The starting design was an 84-residue helical minibinder set against an SH3b domain-containing protein from Parageobacillus caldoxylosilyticus.

Target sequence: MKHKNTILKQVRKEYKNKEYTFEELKPFRMVSTSQLTVRQTNKKNTKAIDTLHFGQVVRVIEKRKNWTFVAYQKEDGEVVKGWVLTRYLEKLTK

Starting binder sequence: LNFELLSMAREVLKFLKKYGFSRRVSLRVLKLFYRYAKSPKSIARFIEKLNKFLDKEYKKNPKGKSNAKKFIKELEKYFRKIFQ

The two are predicted to dock like this:
């Protein structure tokens, strides 16, 4: 209850009756698989540092053919960066 | 995209799971949400577009249509509470 009023004020202030543009959504991707392993490097046999879940949104930092380097914020506020398989990232546009 | 929109998207995903929607349909619904979730008026447009999408998706599936209507009612209730 106590956080809902603040969220409403912030949403109204930040997004005055506008749709997100293509350019605003272009840097972001949504995880399209149940569990997506985040790795330290762009290789399968390297250390897993986190797991993303269906519907989570990440920011693309660097895209390669099979691997994409992403940034996202965890619920505790920590920013995580790592490599994920490109095939499991969906564009938010179209 | 800010943290508050991501929180609302998590709630939309919870409702999608509760009502048993497929991953394909759920992905499309979340894409609609992110496109229209900028303001209270944009949420109304999200609900409108969502109704059209789910009506089309379950055109020949009365049980699916009934389920989708319940899902949309729950979403409307959630958003009314958030945007009061």
């Amino acid at each position: 209850m106590k956080h809902k009023n603040t969220i409403l004020k912030q949403v109204r202030k930040e997004y005055k009756n506008k749709e997100y543009t293509f350019e605003e959504l272009k840097p972001f991707r949504m995880v399209s698989t149940s569990q997506l392993t985040v790795r330290q490097t762009n290789k399968k046999n390297t250390k897993a540092i986190d797991t993303l879940h269906f519907g989570q949104v990440v920011r693309v930092i660097e895209k390669r053919k099979n691997w994409t380097f992403v940034a996202y914020q965890k619920e505790d506020g920590e920013v995580v960066k790592g490599w994920v398989l490109t095939r499991y990232l969906e564009k938010l546009t179209k | 995209l800010n943290f508050e929109l991501l929180s609302m998207a998590r709630e939309v995903l919870k409702f999608l799971k509760k009502y048993g929607f497929s991953r394909r349909v759920s992905l499309r619904v979340l894409k609609l949400f992110y496109r229209y979730a900028k303001s209270p008026k944009s949420i109304a447009r999200f609900i409108e577009k969502l109704n059209k999408f789910l009506d089309k998706e379950y055109k020949k599936n009365p049980k699916g249509k009934s389920n989708a209507k319940k899902f949309i009612k729950e979403l409307e209730k959630y958003f009314r509470k958030i945007f009061q």

The binder's first two helices lay across the target's Met30, Phe54 and Val57, while its N-terminus and the loop after helix 2 met the region around target Tyr20. Its C-terminal helix reached target Leu8 and Val11. All structures and outcomes here were computed from models of the interface, not measured. Each round was built on, and compared with, the best design so far, the incumbent.

## Round 1: R23T/I82K

Binder Arg23 hydrogen-bonded to target Ser34 and rested on Phe54, while binder Ile82 touched target Leu8. Replacing both was predicted to be neutral, so the starting design stayed. The binder shifted, with Thr23 still on Phe54 and Lys82 off the target.

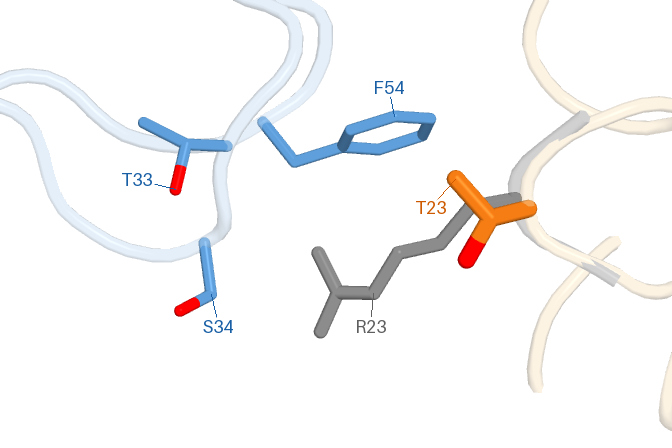
R23T near target Thr33, Ser34 and Phe54, with the old side chain gray, the new one orange and target residues blue. The close-ups each come from a single predicted structure, whose polar contacts are dashed; the text counts only contacts that most of the models share.

## Round 2: L6I/R10Q

In helix 1, Leu6 touched target Val57 and Arg10 formed a salt bridge with target Glu75. The pair was predicted to boost binding greatly and became the incumbent. The binder repositioned: Ile6 reached target Phe28 as well as Val57, and Gln10 hydrogen-bonded to the backbone of target Gly55. A closer fit of helix 1 may explain the gain, though neither replacement was tested alone.

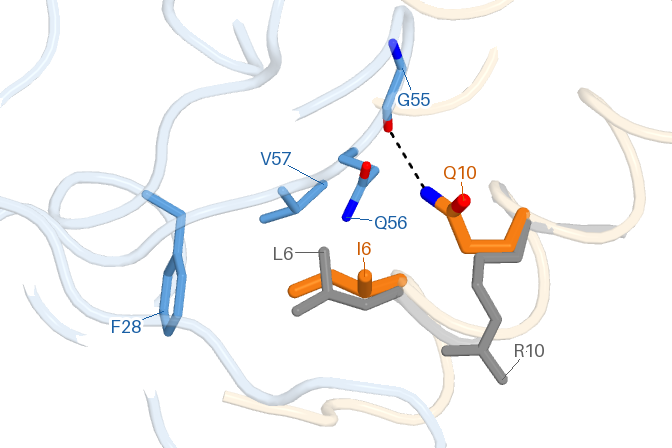
L6I/R10Q beside target Phe28, Gly55 and Val57.

## Round 3: F3L/M8D

Binder Phe3 sat among target Tyr20, Leu25 and Phe28, and binder Met8 lay against target Val11 and Tyr15. The prediction was strongly deleterious. In an altered pose, Leu3 met target Gln73 instead and Asp8 had no lasting contact. Giving up both hydrophobic patches probably hurt.

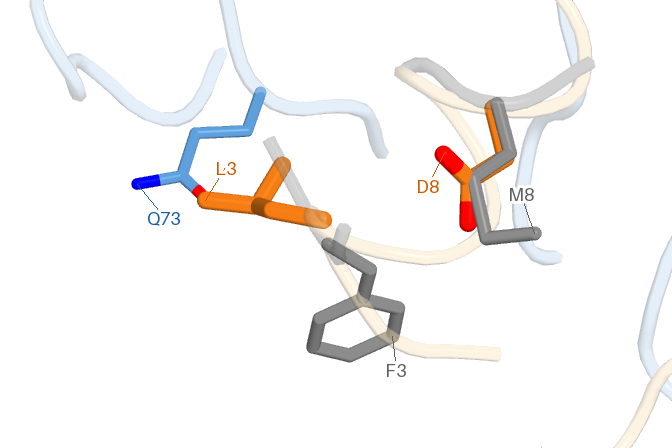
F3L/M8D with target Gln73.

## Round 4: F3M/A37L

This round changed Phe3 again, along with binder Ala37, which had a backbone hydrogen bond with target Tyr15. Predicted binding fell sharply. Met3 also ended up at target Gln73, and Leu37 was disengaged. The Tyr20 patch may prefer an aromatic ring, although position 37 could share the blame.

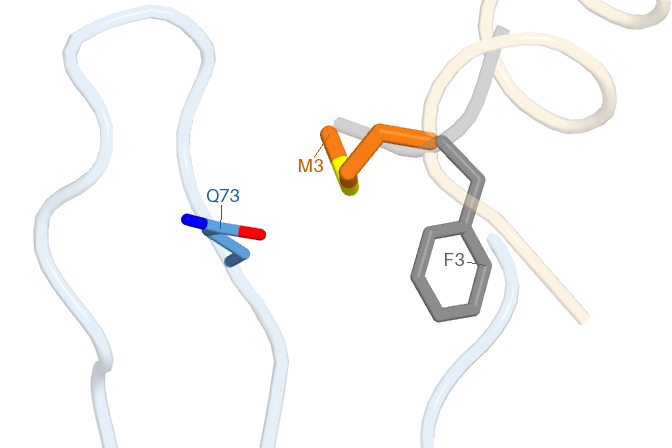
F3M with target Gln73.

## Round 5: L1A

The binder's first residue touched target Phe28, Tyr72 and Gln73. Trimming it was predicted to be neutral, and the incumbent stood. Ala1 lost those contacts, suggesting that they contributed little.

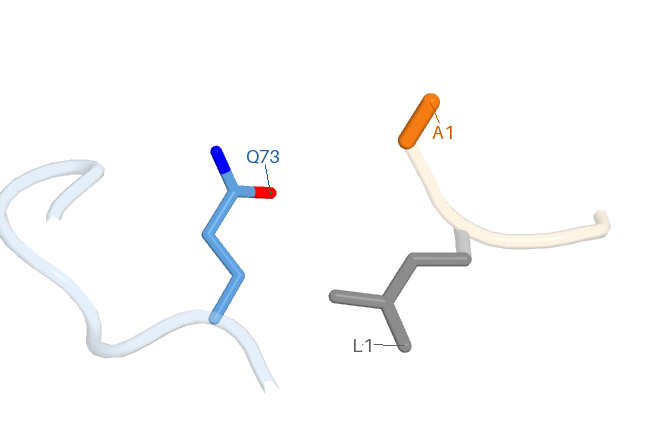
L1A near target Gln73.

## Round 6: L5W/K81S

Binder Leu5 nestled against target Tyr20 and Leu25, with a backbone hydrogen bond to Tyr20. Binder Lys81 touched target Leu8 and hydrogen-bonded to Arg12. The replacements were predicted to diminish binding severely. The binder moved, and neither new residue held the target. Tryptophan may be too bulky here, but its effect cannot be separated from the serine's.

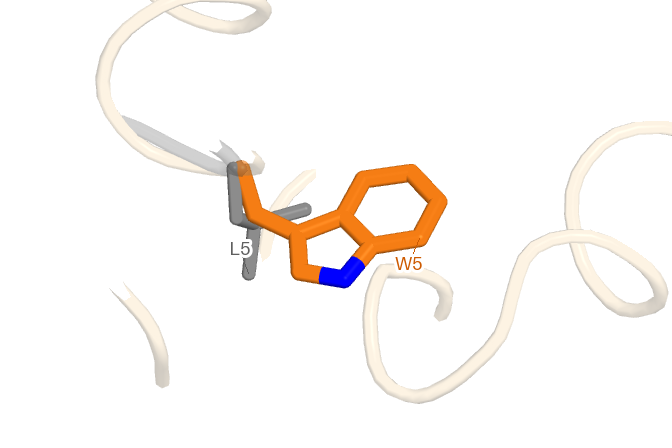
L5W, with no target residue close enough to draw.

## Round 7: R23N

In the incumbent, binder Arg23 leaned on target Thr33 and Phe54 but no longer bonded to Ser34. Asparagine was predicted to be beneficial and was carried forward. It kept the Phe54 contact and restored the Ser34 hydrogen bond. A short amide seems well placed to reach that serine, which Thr23 had not done.

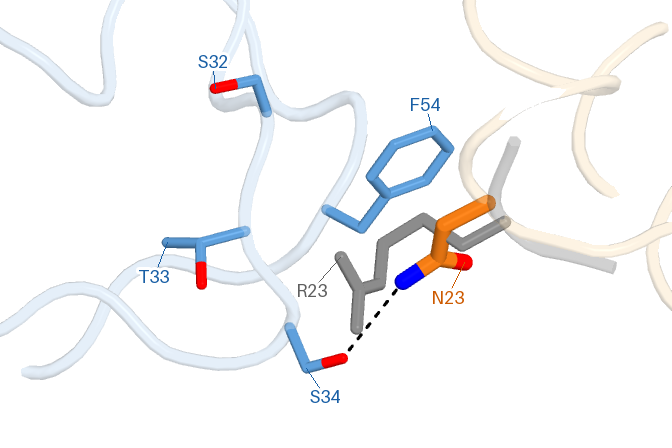
R23N beside target Ser32, Thr33, Ser34 and Phe54.

## Round 8: K60N

Binder Lys60 lay in a loop with no persistent target contact. Its replacement left predicted binding about level and was not kept. Asn60 was equally uninvolved.

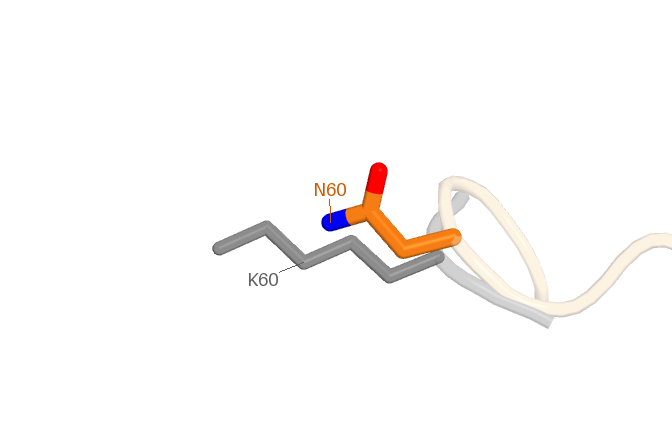
K60N, with no target residue within drawing range.

## Round 9: L1S

Binder Leu1 now rested on target Phe28. Serine was predicted to be neutral, leaving the incumbent in place. Ser1 made a backbone hydrogen bond with target Tyr20 while binder Asn2 took over at Phe28, as might be expected of an adaptable chain end.

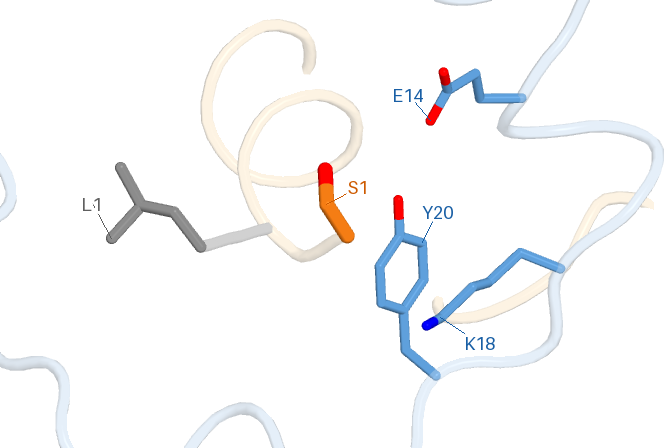
L1S near target Glu14, Lys18 and Tyr20.

## Round 10: E4Y/A37Y

Binder Glu4 touched target Val11 and the like-charged Glu14, while Ala37 had its backbone bond to target Tyr15. The two tyrosines were predicted to be deleterious. Tyr4 met target Glu14 and Tyr37 met Tyr20, but binder Lys38 lost its backbone bond to Tyr20, and binder Gln10 its bond to Gly55. A large ring at 37 may have displaced the loop.

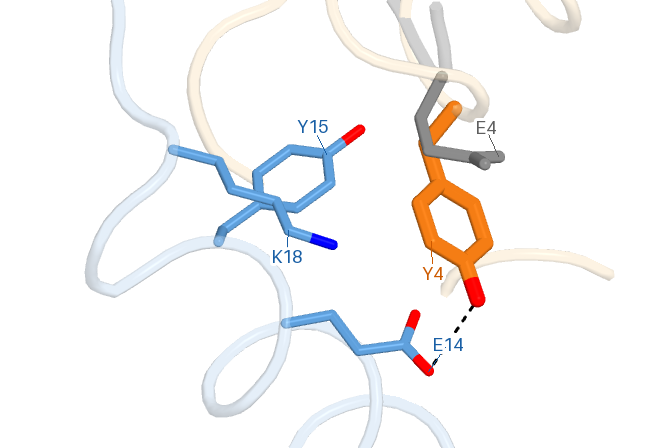
E4Y near target Glu14, Tyr15 and Lys18.

## Round 11: M8A/L13F

Binder Met8 covered target Val11 and Tyr15, and binder Leu13 lay over target Phe54 and Gly55. Changing both was predicted to diminish binding greatly. Ala8 fell out of contact, and although Phe13 kept the same partners, binder Gln10 lost its hydrogen bond to Gly55. Crowding at 13, the gap at 8, or both could be responsible.

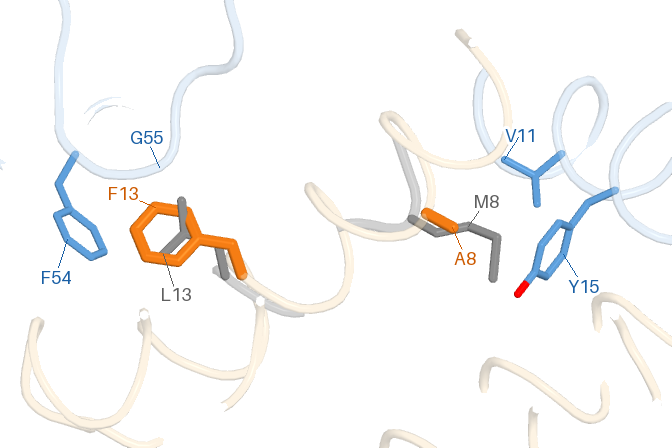
M8A/L13F with target Val11, Tyr15, Phe54 and Gly55.

## Round 12: N2D/M8S

Binder Asn2 touched target Tyr20, and Met8 still met Val11 and Tyr15. This pair was predicted to be deleterious. Neither new residue engaged the target, and binder Lys38 lost its backbone bond to Tyr20. Every design lacking Met8 had now fared worse, hinting that its greasy side chain helped, though each carried another replacement.

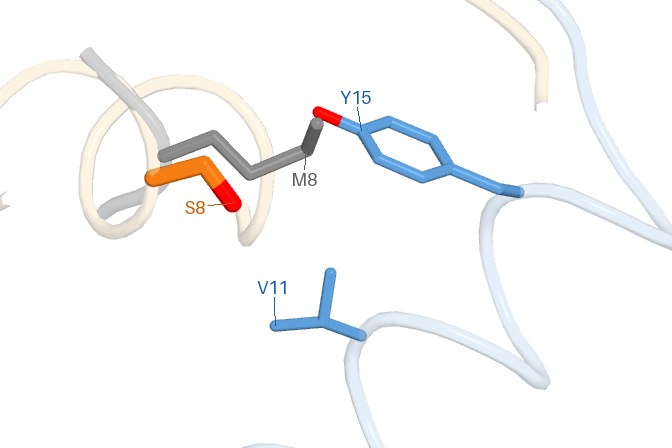
M8S beside target Val11 and Tyr15.

## Round 13: L13A

Binder Leu13, over target Phe54 and Gly55, was now changed alone. Alanine was predicted to diminish binding. It only grazed Gly55, and the bond from binder Gln10 to that glycine vanished, as it had with Phe13. Leucine may be the size that seats helix 1 for this bond.

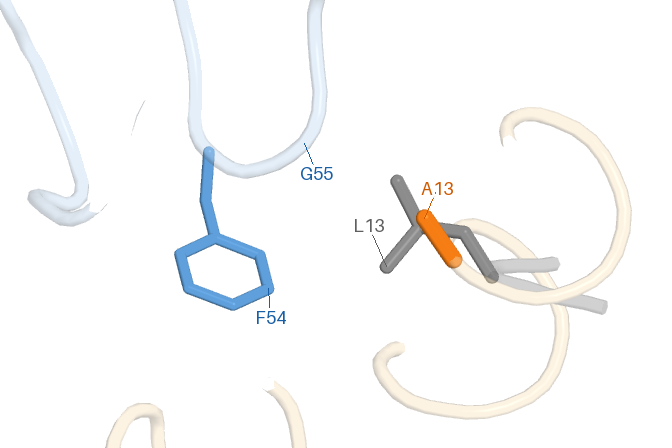
L13A with target Phe54 and Gly55.

## Round 14: K38R/P40I

Binder Lys38 shared a backbone hydrogen bond with target Tyr20 and touched Tyr20 and Leu25. Binder Pro40 sat against target Tyr15 and Lys16. The pair was predicted to boost binding and became the incumbent. Arg38 kept the lysine's contacts, added a side-chain bond to the Tyr20 backbone and reached target Phe22, whereas Ile40 merely brushed its neighbours. Binder Lys31 also gained a hydrogen bond to target Lys94. The arginine's guanidinium group offers a plausible explanation, but it was not tested alone.

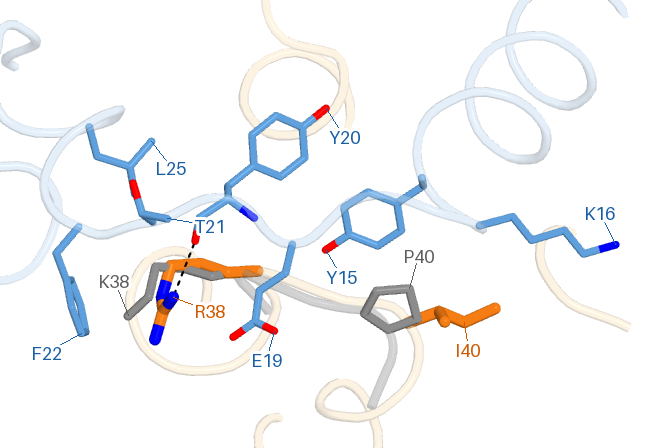
K38R/P40I among target Tyr15, Lys16, Tyr20, Phe22 and Leu25.

## Round 15: L1S

Binder Leu1 had by now moved to target Arg59. The prediction for serine was again neutral, and leucine stayed. Ser1 only skimmed target Glu24, further suggesting that this position mattered little.

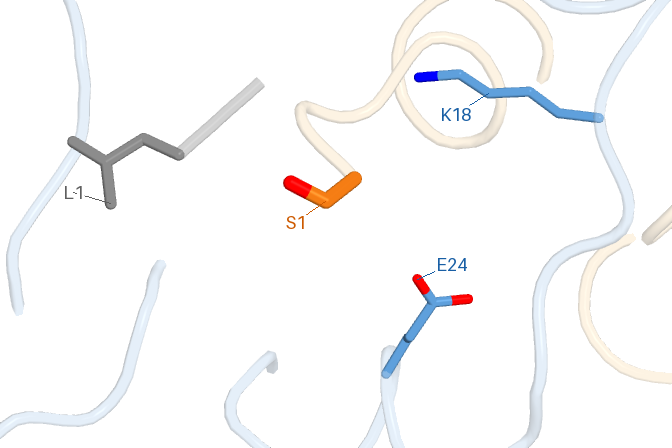
L1S near target Lys18 and Glu24.

## Round 16: A37D/I40Q

Binder Ala37 retained its backbone bond with target Tyr15, and binder Ile40 lightly touched Tyr15 and Lys16. Replacing them was predicted to be highly deleterious. Asp37 engaged target Lys18 and Tyr20, Gln40 lost contact, and the binder settled differently, with Phe3 leaving target Tyr20, Glu24 and Leu25. The new loop contacts apparently could not compensate.

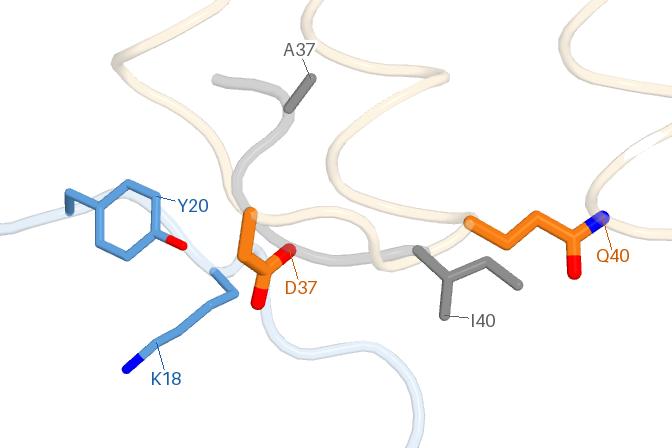
A37D/I40Q with target Lys18 and Tyr20.

## Round 17: E4Y

Binder Glu4 now made a backbone hydrogen bond with target Tyr20. Tyrosine alone was predicted to be neutral and was not adopted. It traded that bond for one to the target's Gln10 and touched target Val11 and Glu14. This points toward A37Y as the problem in round 10, although the incumbent had changed since.

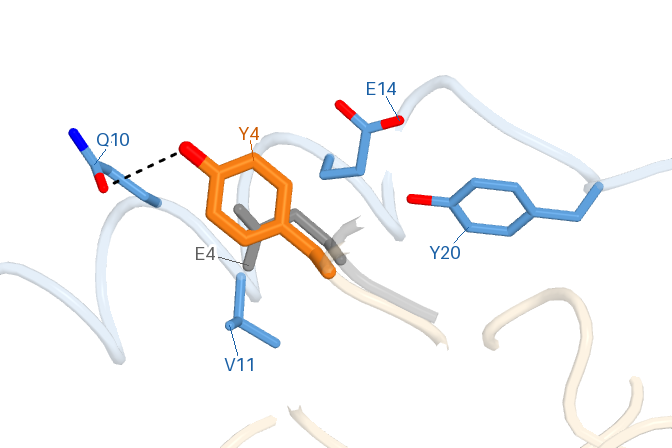
E4Y beside target Gln10, Val11, Glu14 and Tyr20.

## Round 18: N61S

Binder Asn61 was a loop residue with no stable hold on the target. Serine made no clear difference to predicted binding and was not kept. It too stayed out of the interface.

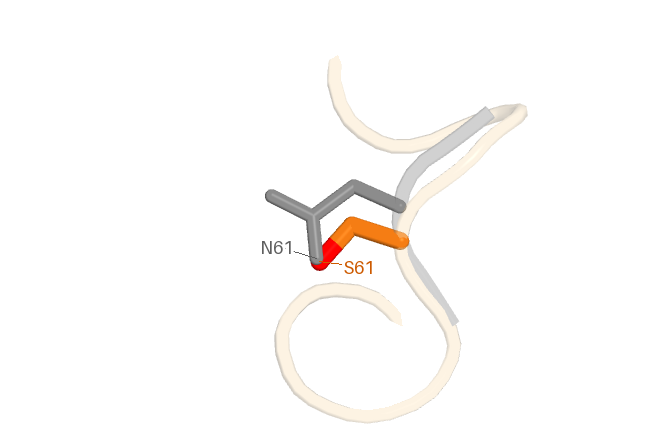
N61S, with no target residue near enough to show.

## The final design

The best design came from round 14 and carried L6I/R10Q/R23N/K38R/P40I. It was predicted to bind far better than the starting design, with a confidently modelled interface.

Final binder sequence: LNFELISMAQEVLKFLKKYGFSNRVSLRVLKLFYRYARSIKSIARFIEKLNKFLDKEYKKNPKGKSNAKKFIKELEKYFRKIFQ

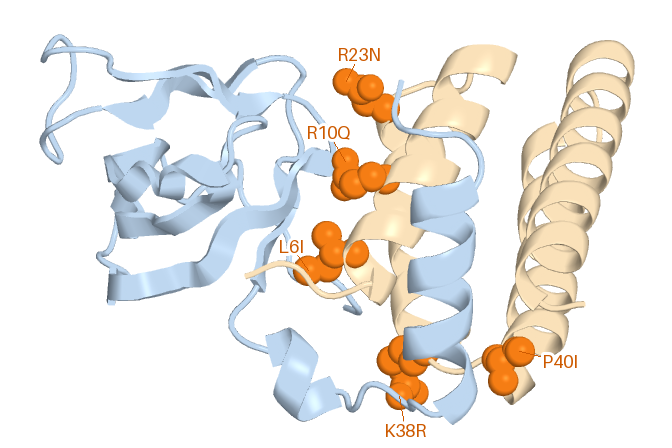
The whole final complex, with the target pale blue, the binder pale orange and side chains that differ from the start as orange spheres.

The predictions favor hydrophobic cover over two parts of this target. Around target Tyr20, Leu25, Phe28 and Val57, they favor an aromatic ring at binder position 3 and medium aliphatic side chains at 5 and 6. Across target Phe54 and Met30, the design placed leucines at 13, 27 and 30, with direct evidence only for Leu13.

They also favor well-placed hydrogen bonds from the binder: Gln10 to the target's Gly55 backbone, Asn23 to Ser34, and Arg38 to the Tyr20 backbone. Only the asparagine's predicted benefit was isolated. Binder Lys31 supplied a salt bridge to target Glu90 but was never varied.

The models argue against shrinking binder Leu13. More tentatively, since these replacements came in pairs, they disfavor added bulk at 5 or 13, anything larger than alanine at 37, and losing Phe3 or Met8, although Met8 was not among the final contacts. Binder positions 1, 60 and 61, and probably 4, tolerated the replacements tried but offered no predicted gain.